Design review of an antibody Fv against a Bacillota 4Fe-4S binding protein

The target is a 4Fe-4S binding protein from a Bacillota bacterium, or possibly one domain of it: MTEDIQEMTRETEAGDWRLRKDLCKGCGLCIEVCESGALEFSSELGPYGSYVVQPSEADCTGCGQCADICPDGAITLS

The starting Fv, with its heavy chain (HC) and light chain (LC) each numbered sequentially, is: VH: DVQLQESGPGLVKPSQSLSLTCSVTGYSIKNGRAWNWIRQFPGNKLEWMGYIYSDGDTSYNPSLKNRVSITRDTSKNQFFLKLNSVTAEDTARYYCTRRQTTTAYWGQGTLVTVSA VL: DIVMTQSQKFMSTSVGDRVSITCKASQNLMRQVAWYQQKPGQSPKLLIYSASNRATGVPDRFTGSGSGTDFTLTINNMKSEDLADYFCQQALMSFRTFGAGTKLELK

Predicted structure:
């Protein structure tokens, strides 16, 4: 039903934050680089057998470091 | 300062296609954000129809069963809705919007009636 | 499919009251919920994003709270200009879904 839309989103002042769940391999680099703690692992397994990253309860500053670090191109901020 | 304005025919016959234009001023649609079509039915129910991102990527509401397409003309700073095979159930007020961050920009909406 | 449920279609209130409008989600949204206000003849206006953050220009009598599946919009010191329809919207997934709305009316 919603398979064509495999993205999580977050509204920021810098733009639309998007994470492609189908591209996320669960490496955790985005979590490590996020100074505000705005990202966490979910309890959902992705297509690669690792837990998918999701927004945490903390606010995102919109800095874009998570998009820059993601080796799989799963995160954009635009 | 950002403004969106819907335009198009207000009356469409069943089985034909509904076509609307959103004209945007104050922000270039290729420079950022997602550009959406949302409709509101009699009785006030809101339904997101789809978007086109500033890079041209599109996404659609699966409930519209491939009847919907969204395109753009960045040289005119416009984006478009096409909805095929309309029925009376598609009668609604159609809004174009920019996906909100800390502010939201909505057009005033245009009523489209589907009637013989 | 993410369903947003506003169980109260209508709420009667008086000027000066504290009013709370609720919204339940069919799955965990973390904080990715927005609230919109719509007055007759107008387009919806964003009030709250990310569950509790007020949009630009929104008076502080409007507060949002909740996370996960249960979300609340609260209006403190209700004013006559606050009589409107109020909608919650999930903003976690790129497809957006709205609640059916809650209409505030004078008692």
């Amino acid at each position: 039903m919603t398979e064509d839309i495999q993205e999580m989103t977050r509204e920021t002042e810098a733009g639309d934050w998007r994470l492609r769940k189908d591209l996320c391999k669960g490496c955790g680099l985005c979590i490590e680089v996020c100074e505000s703690g705005a990202l966490e692992f979910s309890s959902e397994l992705g297509p690669y057998g690792s837990y998918v990253v999701q927004p945490s309860e903390a606010d995102c500053t919109g800095c874009g470091q998570c998009a820059d670090i993601c080796p799989d191109g799963a995160i954009t901020l635009s | 300062d950002v403004q969106l304005q819907e335009s198009g025919p207000g009356l469409v016959k069943p089985s034909q296609s509904l076509s609307l234009t959103c004209s945007v001023t104050g922000y270039s649609i290729k420079n950022g954000r997602a550009w959406n079509w949302i409709r509101q039915f009699p009785g006030n129910k809101l339904e997101w129809m789809g978007y086109i991102y500033s890079d041209g990527d599109t996404s659609y509401n699966p409930s519209l069963k491939n009847r919907v397409s969204i395109t753009r003309d960045t040289s005119k700073n416009q984006f478009f809705l096409k909805l095929n095979s309309v029925t009376a159930e598609d009668t609604a007020r159609y809004y174009c919007t920019r996906r909100q961050t800390t502010t939201a920009y909505w057009g005033q909406g245009t009523l489209v009636t589907v009637s013989a | 499919d993410i369903v947003m449920t506003q169980s109260q279609k209508f709420m009667s209130t008086s000027v000066g009251d504290r009013v709370s409008i609720t919204c339940k989600a069919s799955q965990n949204l973390m904080r990715q919920v927005a609230w919109y206000q719509q007055k007759p003849g107008q387009s919806p206006k964003l009030l709250i994003y990310s569950a509790s953050n007020r949009a630009t220009g929104v008076p502080d009598r409007f507060t949002g709270s909740g996370s996960g599946t249960d979300f609340t919009l609260t209006i403190n010191n209700m004013k006559s200009e606050d009589l409107a329809d109020y909608f919650c919207q999930q903003a976690l997934m790129s497809f957006r879904t709205f609640g059916a709305g809650t209409k505030l009316e004078l008692k």

All structures and binding effects described here are computed, and none has been measured.

The first mutant combines HC Y60→V with HC R99→K, and its predicted binding is on a par with that of the starting design. Position 60, in CDR-H2, makes no lasting contact with either side chain. In CDR-H3, R99 forms a salt bridge with target D16, whereas lysine pairs with target E11 and lies against it. Exchanging one acidic partner for another may be a roughly even trade. The starting design remains the template, the best design so far, on which the next mutant is built.

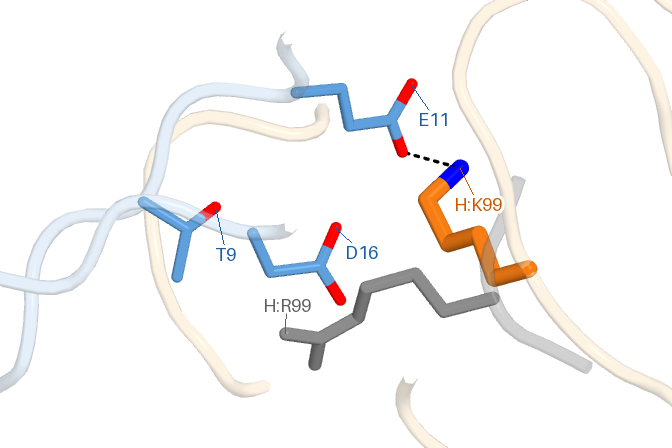
HC R99→K beside target T9, E11 and D16, with the old side chain gray, the new one orange and target residues blue. Each close-up shows one of several predicted models, with close polar atoms joined by dashes; a bond that most other predictions lack is treated as absent in the text.

Were the template to take on HC T101→K, the expected result would be an improvement in binding. The threonine in CDR-H3 rests against target T12, and the longer lysine covers both T12 and E11. HC T102 loses contact with target E13, and LC A91 loses a backbone hydrogen bond to target T9, but the added reach and a positive charge in this acidic region probably outweigh those losses. K101 is carried forward.

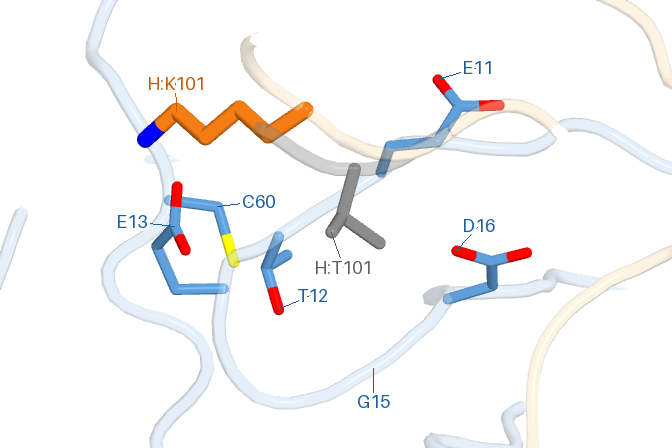
HC T101→K with target E11, T12, E13, G15, D16 and C60.

With HC A34→D and HC Y53→F together, affinity is estimated to be lower than the template's. A34, in CDR-H1, only grazes target D16, while aspartate forms a salt bridge with target R18. Y53, in CDR-H2, lies against target D16 and R18 and hydrogen bonds to target S78. Phenylalanine has no hydroxyl for such bonds and sits against target E7 instead. HC R33 also loses its hold on target T12, E13 and G15. The new salt bridge apparently cannot pay for this rearrangement, and neither substitution is kept.

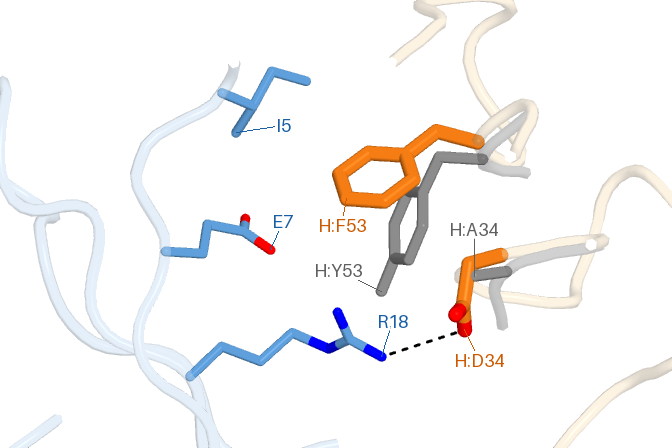
HC Y53→F and A34→D with target I5, E7 and R18, the old binder laid onto the new pose.

For LC A91→N with LC S94→A, both in CDR-L3, the prediction is a gain over the template. A91 has little contact with target T9. Asparagine makes a backbone hydrogen bond to T9, and it also meets target E11 and hydrogen bonds to it, a role that suits an amide. Alanine at 94 gives up the serine's additional hydrogen bonds to target E7 but preserves the bond between the two backbones. The contacts point toward N91, though neither substitution is tested alone. Both enter the template.

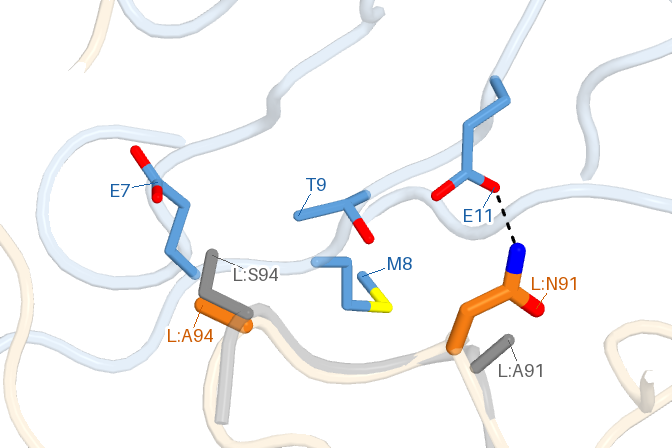
LC S94→A and A91→N with target E7, M8, T9 and E11.

Introducing HC R33→M and HC Q100→R would be expected to weaken binding. R33, in CDR-H1, hydrogen bonds to the backbone of target T12, E13 and S78, forms a salt bridge with D16 and lies against G15. Methionine retains only the G15 contact. At position 100, arginine turns the glutamine's hydrogen bond with target E13 into a salt bridge and also bonds to that residue's backbone, while HC R99 loses its pairing with target E11. Removing the R33 network is the likelier cause of the loss. The template stays as it is.

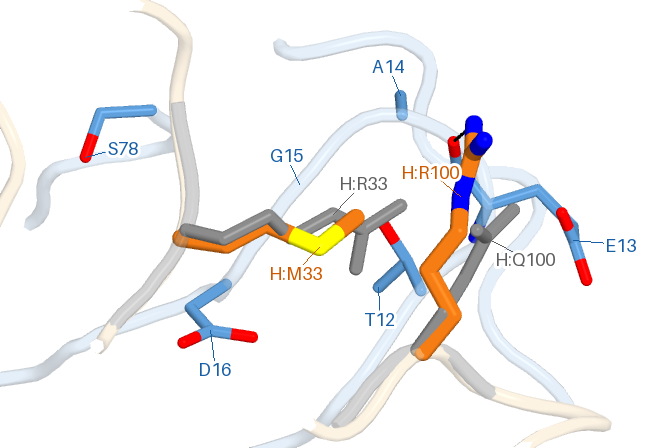
HC R33→M and Q100→R with target T12, E13, A14, G15, D16 and S78.

The HC G32→H mutant has an estimated affinity close to the template's. The glycine in CDR-H1 only brushes target S78, and histidine adds equally faint contact with target A14 and G15, while HC Q100 loses its hydrogen bond to target E13. There seems to be room for a ring here but little for it to grip, and G32 stays.

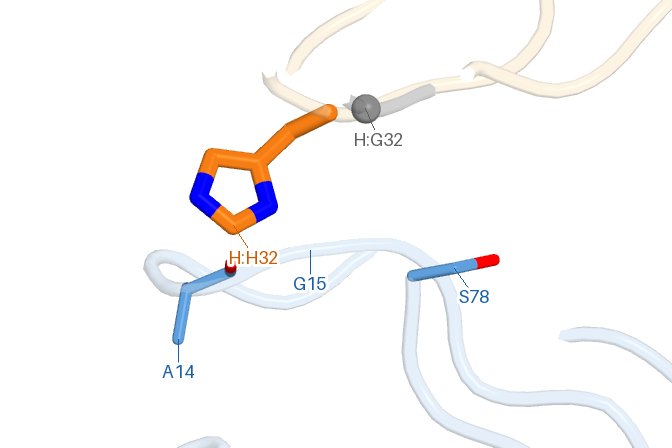
HC G32→H with target A14, G15 and S78.

For HC D57→E, in CDR-H2, the computed result is parity with the template. Aspartate forms a salt bridge with target R18 but sits near the like charge of target E7. Glutamate avoids E7 and makes only marginal contact with R18. An attraction and a repulsion disappear together and may cancel. D57 is retained.

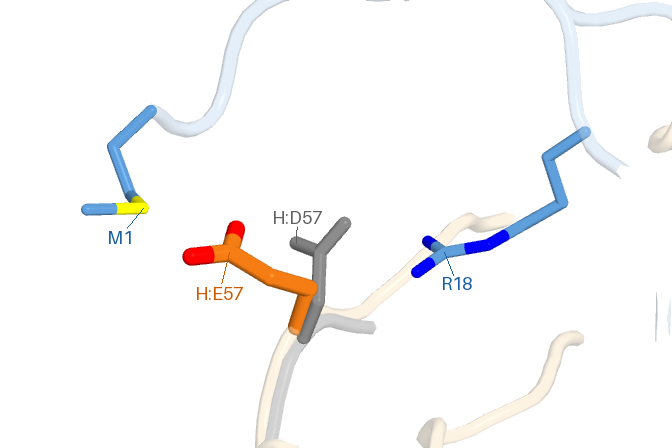
HC D57→E with target M1 and R18.

Were the template to take on LC N91→R and LC A94→H, the predicted result would be a large loss of binding. Locally, both look reasonable. Arginine keeps the backbone bond to target T9 and replaces the hydrogen bond to E11 with a salt bridge, and histidine keeps the backbone bond to target E7 while leaning on Q6 and E7. Elsewhere, however, LC Q32 loses its bond to the T9 backbone, and HC R33 lets go of target G15 and D16, with HC R99 taking over D16. The bulkier pair may disturb how the Fv seats against the target. Neither is kept.

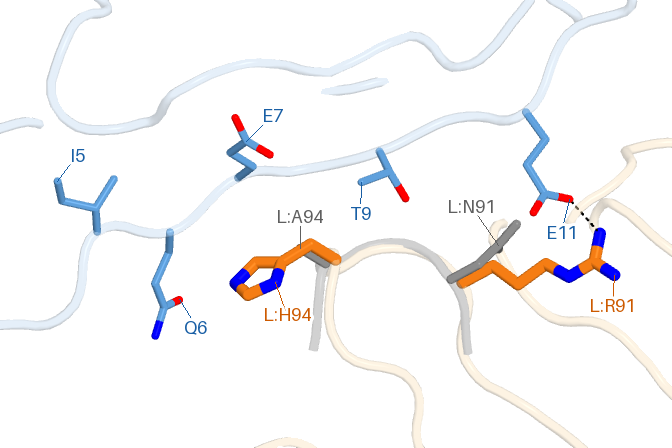
LC A94→H and N91→R with target I5, Q6, E7, T9 and E11.

With LC R96→K, in CDR-L3, estimated affinity stays near the template's. Arginine hydrogen bonds to target T9 and forms a salt bridge with E11, while lysine keeps only the T9 bond. LC M93 gains contact with target K21, and LC N91 loses its backbone bond to T9. The E11 salt bridge thus looks dispensable, at least while a positive hydrogen bond donor occupies this position. R96 stays.

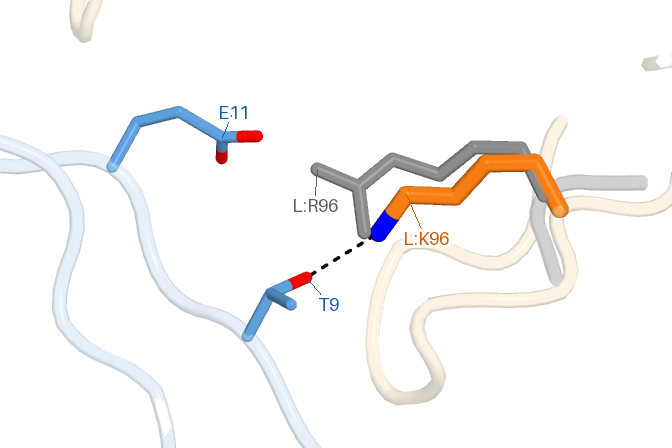
LC R96→K with target T9 and E11.

The mutant carrying HC Q100→A and HC T102→S is predicted to gain over the template. Alanine gives up the glutamine's hydrogen bond to target E13 and only grazes E11, and serine is as loosely in touch with E13 as threonine is. LC R96 settles against target T9, but HC Y51 loses a hydrogen bond to target E7 and HC R99 loses its salt bridge with E11. These contacts do not explain the gain, although smaller residues on either side of K101 might help CDR-H3 fit. Both substitutions are carried forward.

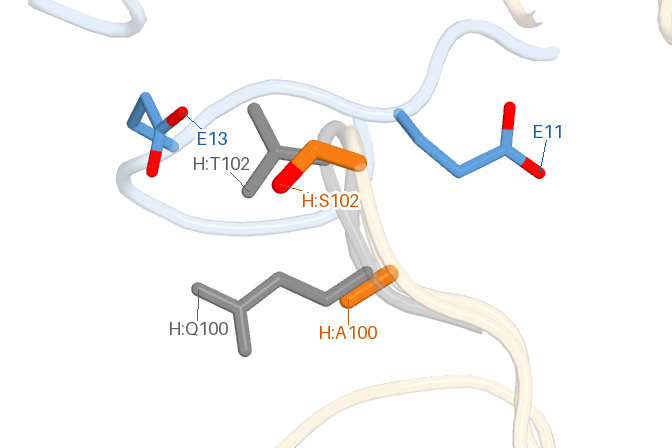
HC Q100→A and T102→S with target E11 and E13.

Making HC S102→P would be expected to cause a large loss of binding. Serine's contact with target E13 is slight and proline has no lasting contact, so the direct change is small. However, HC K101 loses the salt bridge it makes with target D59 in this template, and LC Q32 and N91 lose hydrogen bonds to target T9 and E11, respectively. The bonds that HC Y51 and R99 regain do not compensate. Proline restricts the backbone and lacks an amide hydrogen, so it probably reshapes CDR-H3. S102 stays.

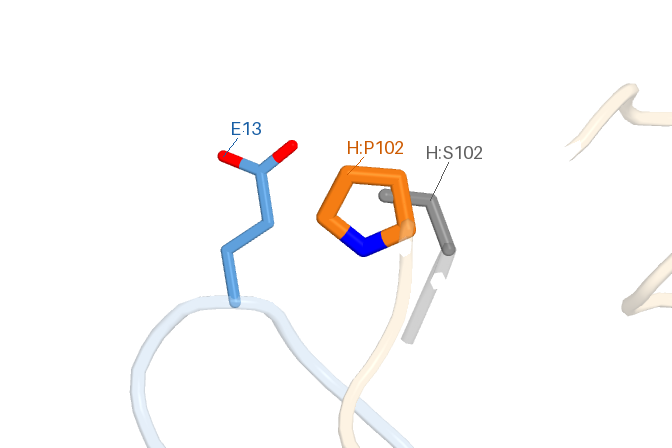
HC S102→P with target E13.

The affinity of the LC L92→F and LC A94→V mutant is estimated to be lower than the template's. Leucine rests on target M8 and P55, and phenylalanine keeps M8 but trades P55 for Q54. Valine extends the alanine's contact with target E7 to T9 and R18. Both positions keep their backbone bonds, yet LC M30 comes away from target Q54 and P55, and LC N91 loses its backbone bond to T9. Added bulk in CDR-L3 again appears to displace its neighbors, and the pair is not adopted.

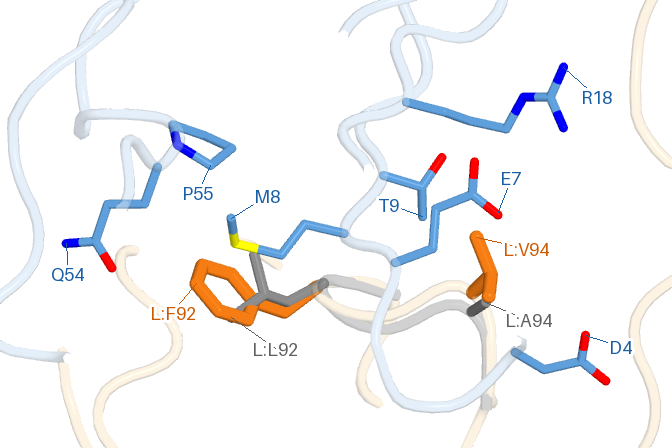
LC L92→F and A94→V with target D4, E7, M8, T9, R18, Q54 and P55.

For LC L92→I with LC R96→L, the prediction is a large loss relative to the template. Isoleucine keeps target M8 and the backbone bond to T9 but loses P55, as does LC M30. Leucine at 96 offers neither charge nor a side-chain donor, and all of the arginine's contacts with target T9 and E11 vanish. HC K101 also loses target D59. Since lysine is tolerated at 96, the removal of polar character is a plausible cause, though the isoleucine may contribute. The template is unchanged.

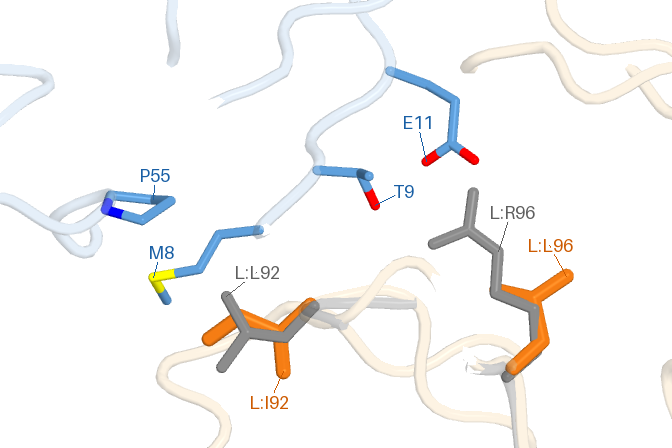
LC L92→I and R96→L with target M8, T9, E11 and P55.

Were the template to take on HC R33→K and HC D57→E, modelled binding would weaken. Lysine only grazes target D16, losing the arginine's salt bridge there, its bonds to the T12 and E13 backbone and its contact with G15. Glutamate at 57 maintains the salt bridge with target R18 this time. Because D57→E alone is neutral on an earlier template, suspicion falls on position 33, where the broad guanidinium group seems to matter beyond its charge. Neither substitution is kept.

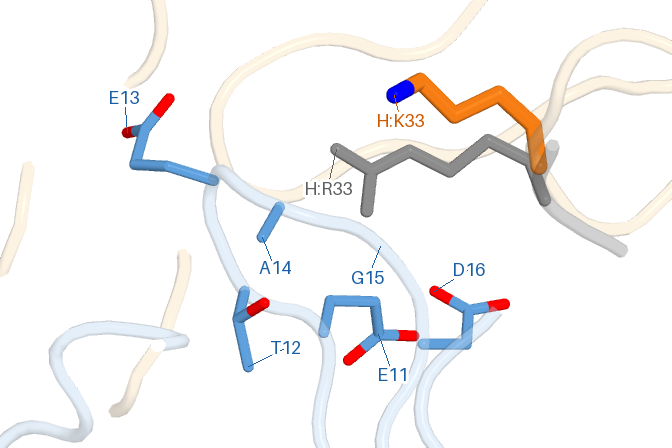
HC R33→K with target E11, T12, E13, A14, G15 and D16.

Combining HC Y53→F with HC K101→T gives an estimated affinity below the template's. Here phenylalanine holds the tyrosine's place against target D16 and R18 and also touches S78. Threonine hydrogen bonds to the backbone of target T12 and E13 and rests on T12, but gives up the lysine's reach to E11 and its salt bridge with D59. The loss agrees with the earlier gain from T101→K alone, although an effect of F53 cannot be excluded. Y53 and K101 stay.

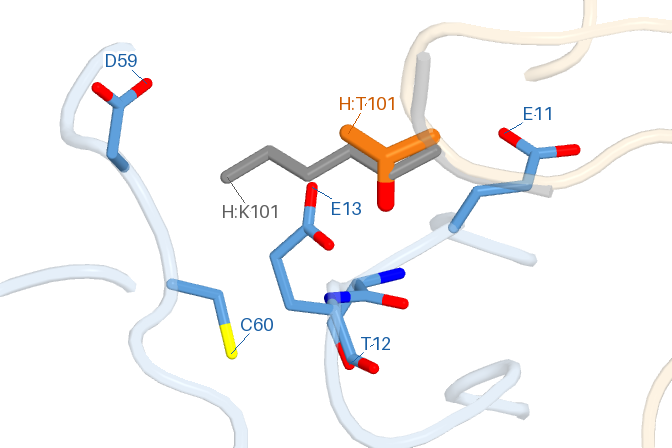
HC K101→T with target E11, T12, E13, D59 and C60.

The best design overall carries HC Q100→A, T101→K and T102→S with LC A91→N and S94→A. It is predicted to bind far better than the starting Fv, and its interface is modelled with confidence. Its sequence is: VH: DVQLQESGPGLVKPSQSLSLTCSVTGYSIKNGRAWNWIRQFPGNKLEWMGYIYSDGDTSYNPSLKNRVSITRDTSKNQFFLKLNSVTAEDTARYYCTRRAKSTAYWGQGTLVTVSA VL: DIVMTQSQKFMSTSVGDRVSITCKASQNLMRQVAWYQQKPGQSPKLLIYSASNRATGVPDRFTGSGSGTDFTLTINNMKSEDLADYFCQQNLMAFRTFGAGTKLELK

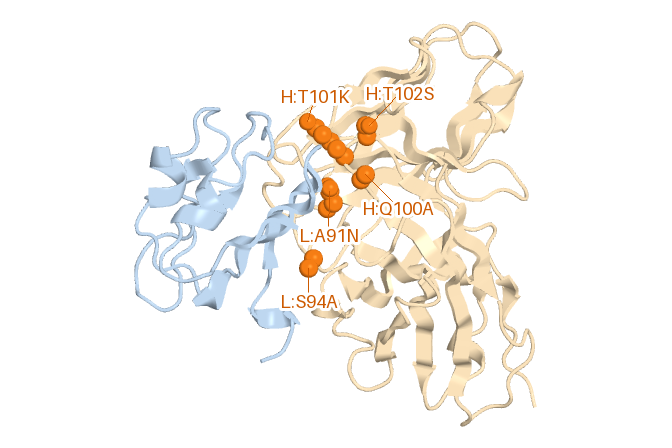
The whole final complex, with the target pale blue, the binder pale orange and side chains that differ from the start shown as orange spheres.

The predictions favor a binder that meets this acidic target with well-placed positive side chains. Arginine at HC 33 ties together the target's T12 and E13 backbone and D16, and lysine at HC 101 spans target E11 to E13 and pairs with D59. Small residues at HC 100 and 102 are favored as a pair. The target's basic R18 is met by the acidic HC D55 and D57, with the ring of HC Y53 alongside.

On the light chain, the predictions favor backbone hydrogen bonds from CDR-L3 to the target strand at E7 and T9, with asparagine at LC 91 toward E11 and alanine at LC 94. Leucine at LC 92 covers target M8 and P55, beside LC M30 on target Q54 to E57, and arginine or lysine at LC 96 bonds to T9. They argue against proline at HC 102 and, less certainly because these substitutions come in pairs, against replacing HC R33 or LC L92, a hydrophobic residue at LC 96, and extra bulk at LC 91 and 94. A new salt bridge offers little predicted benefit when existing contacts are lost along with it.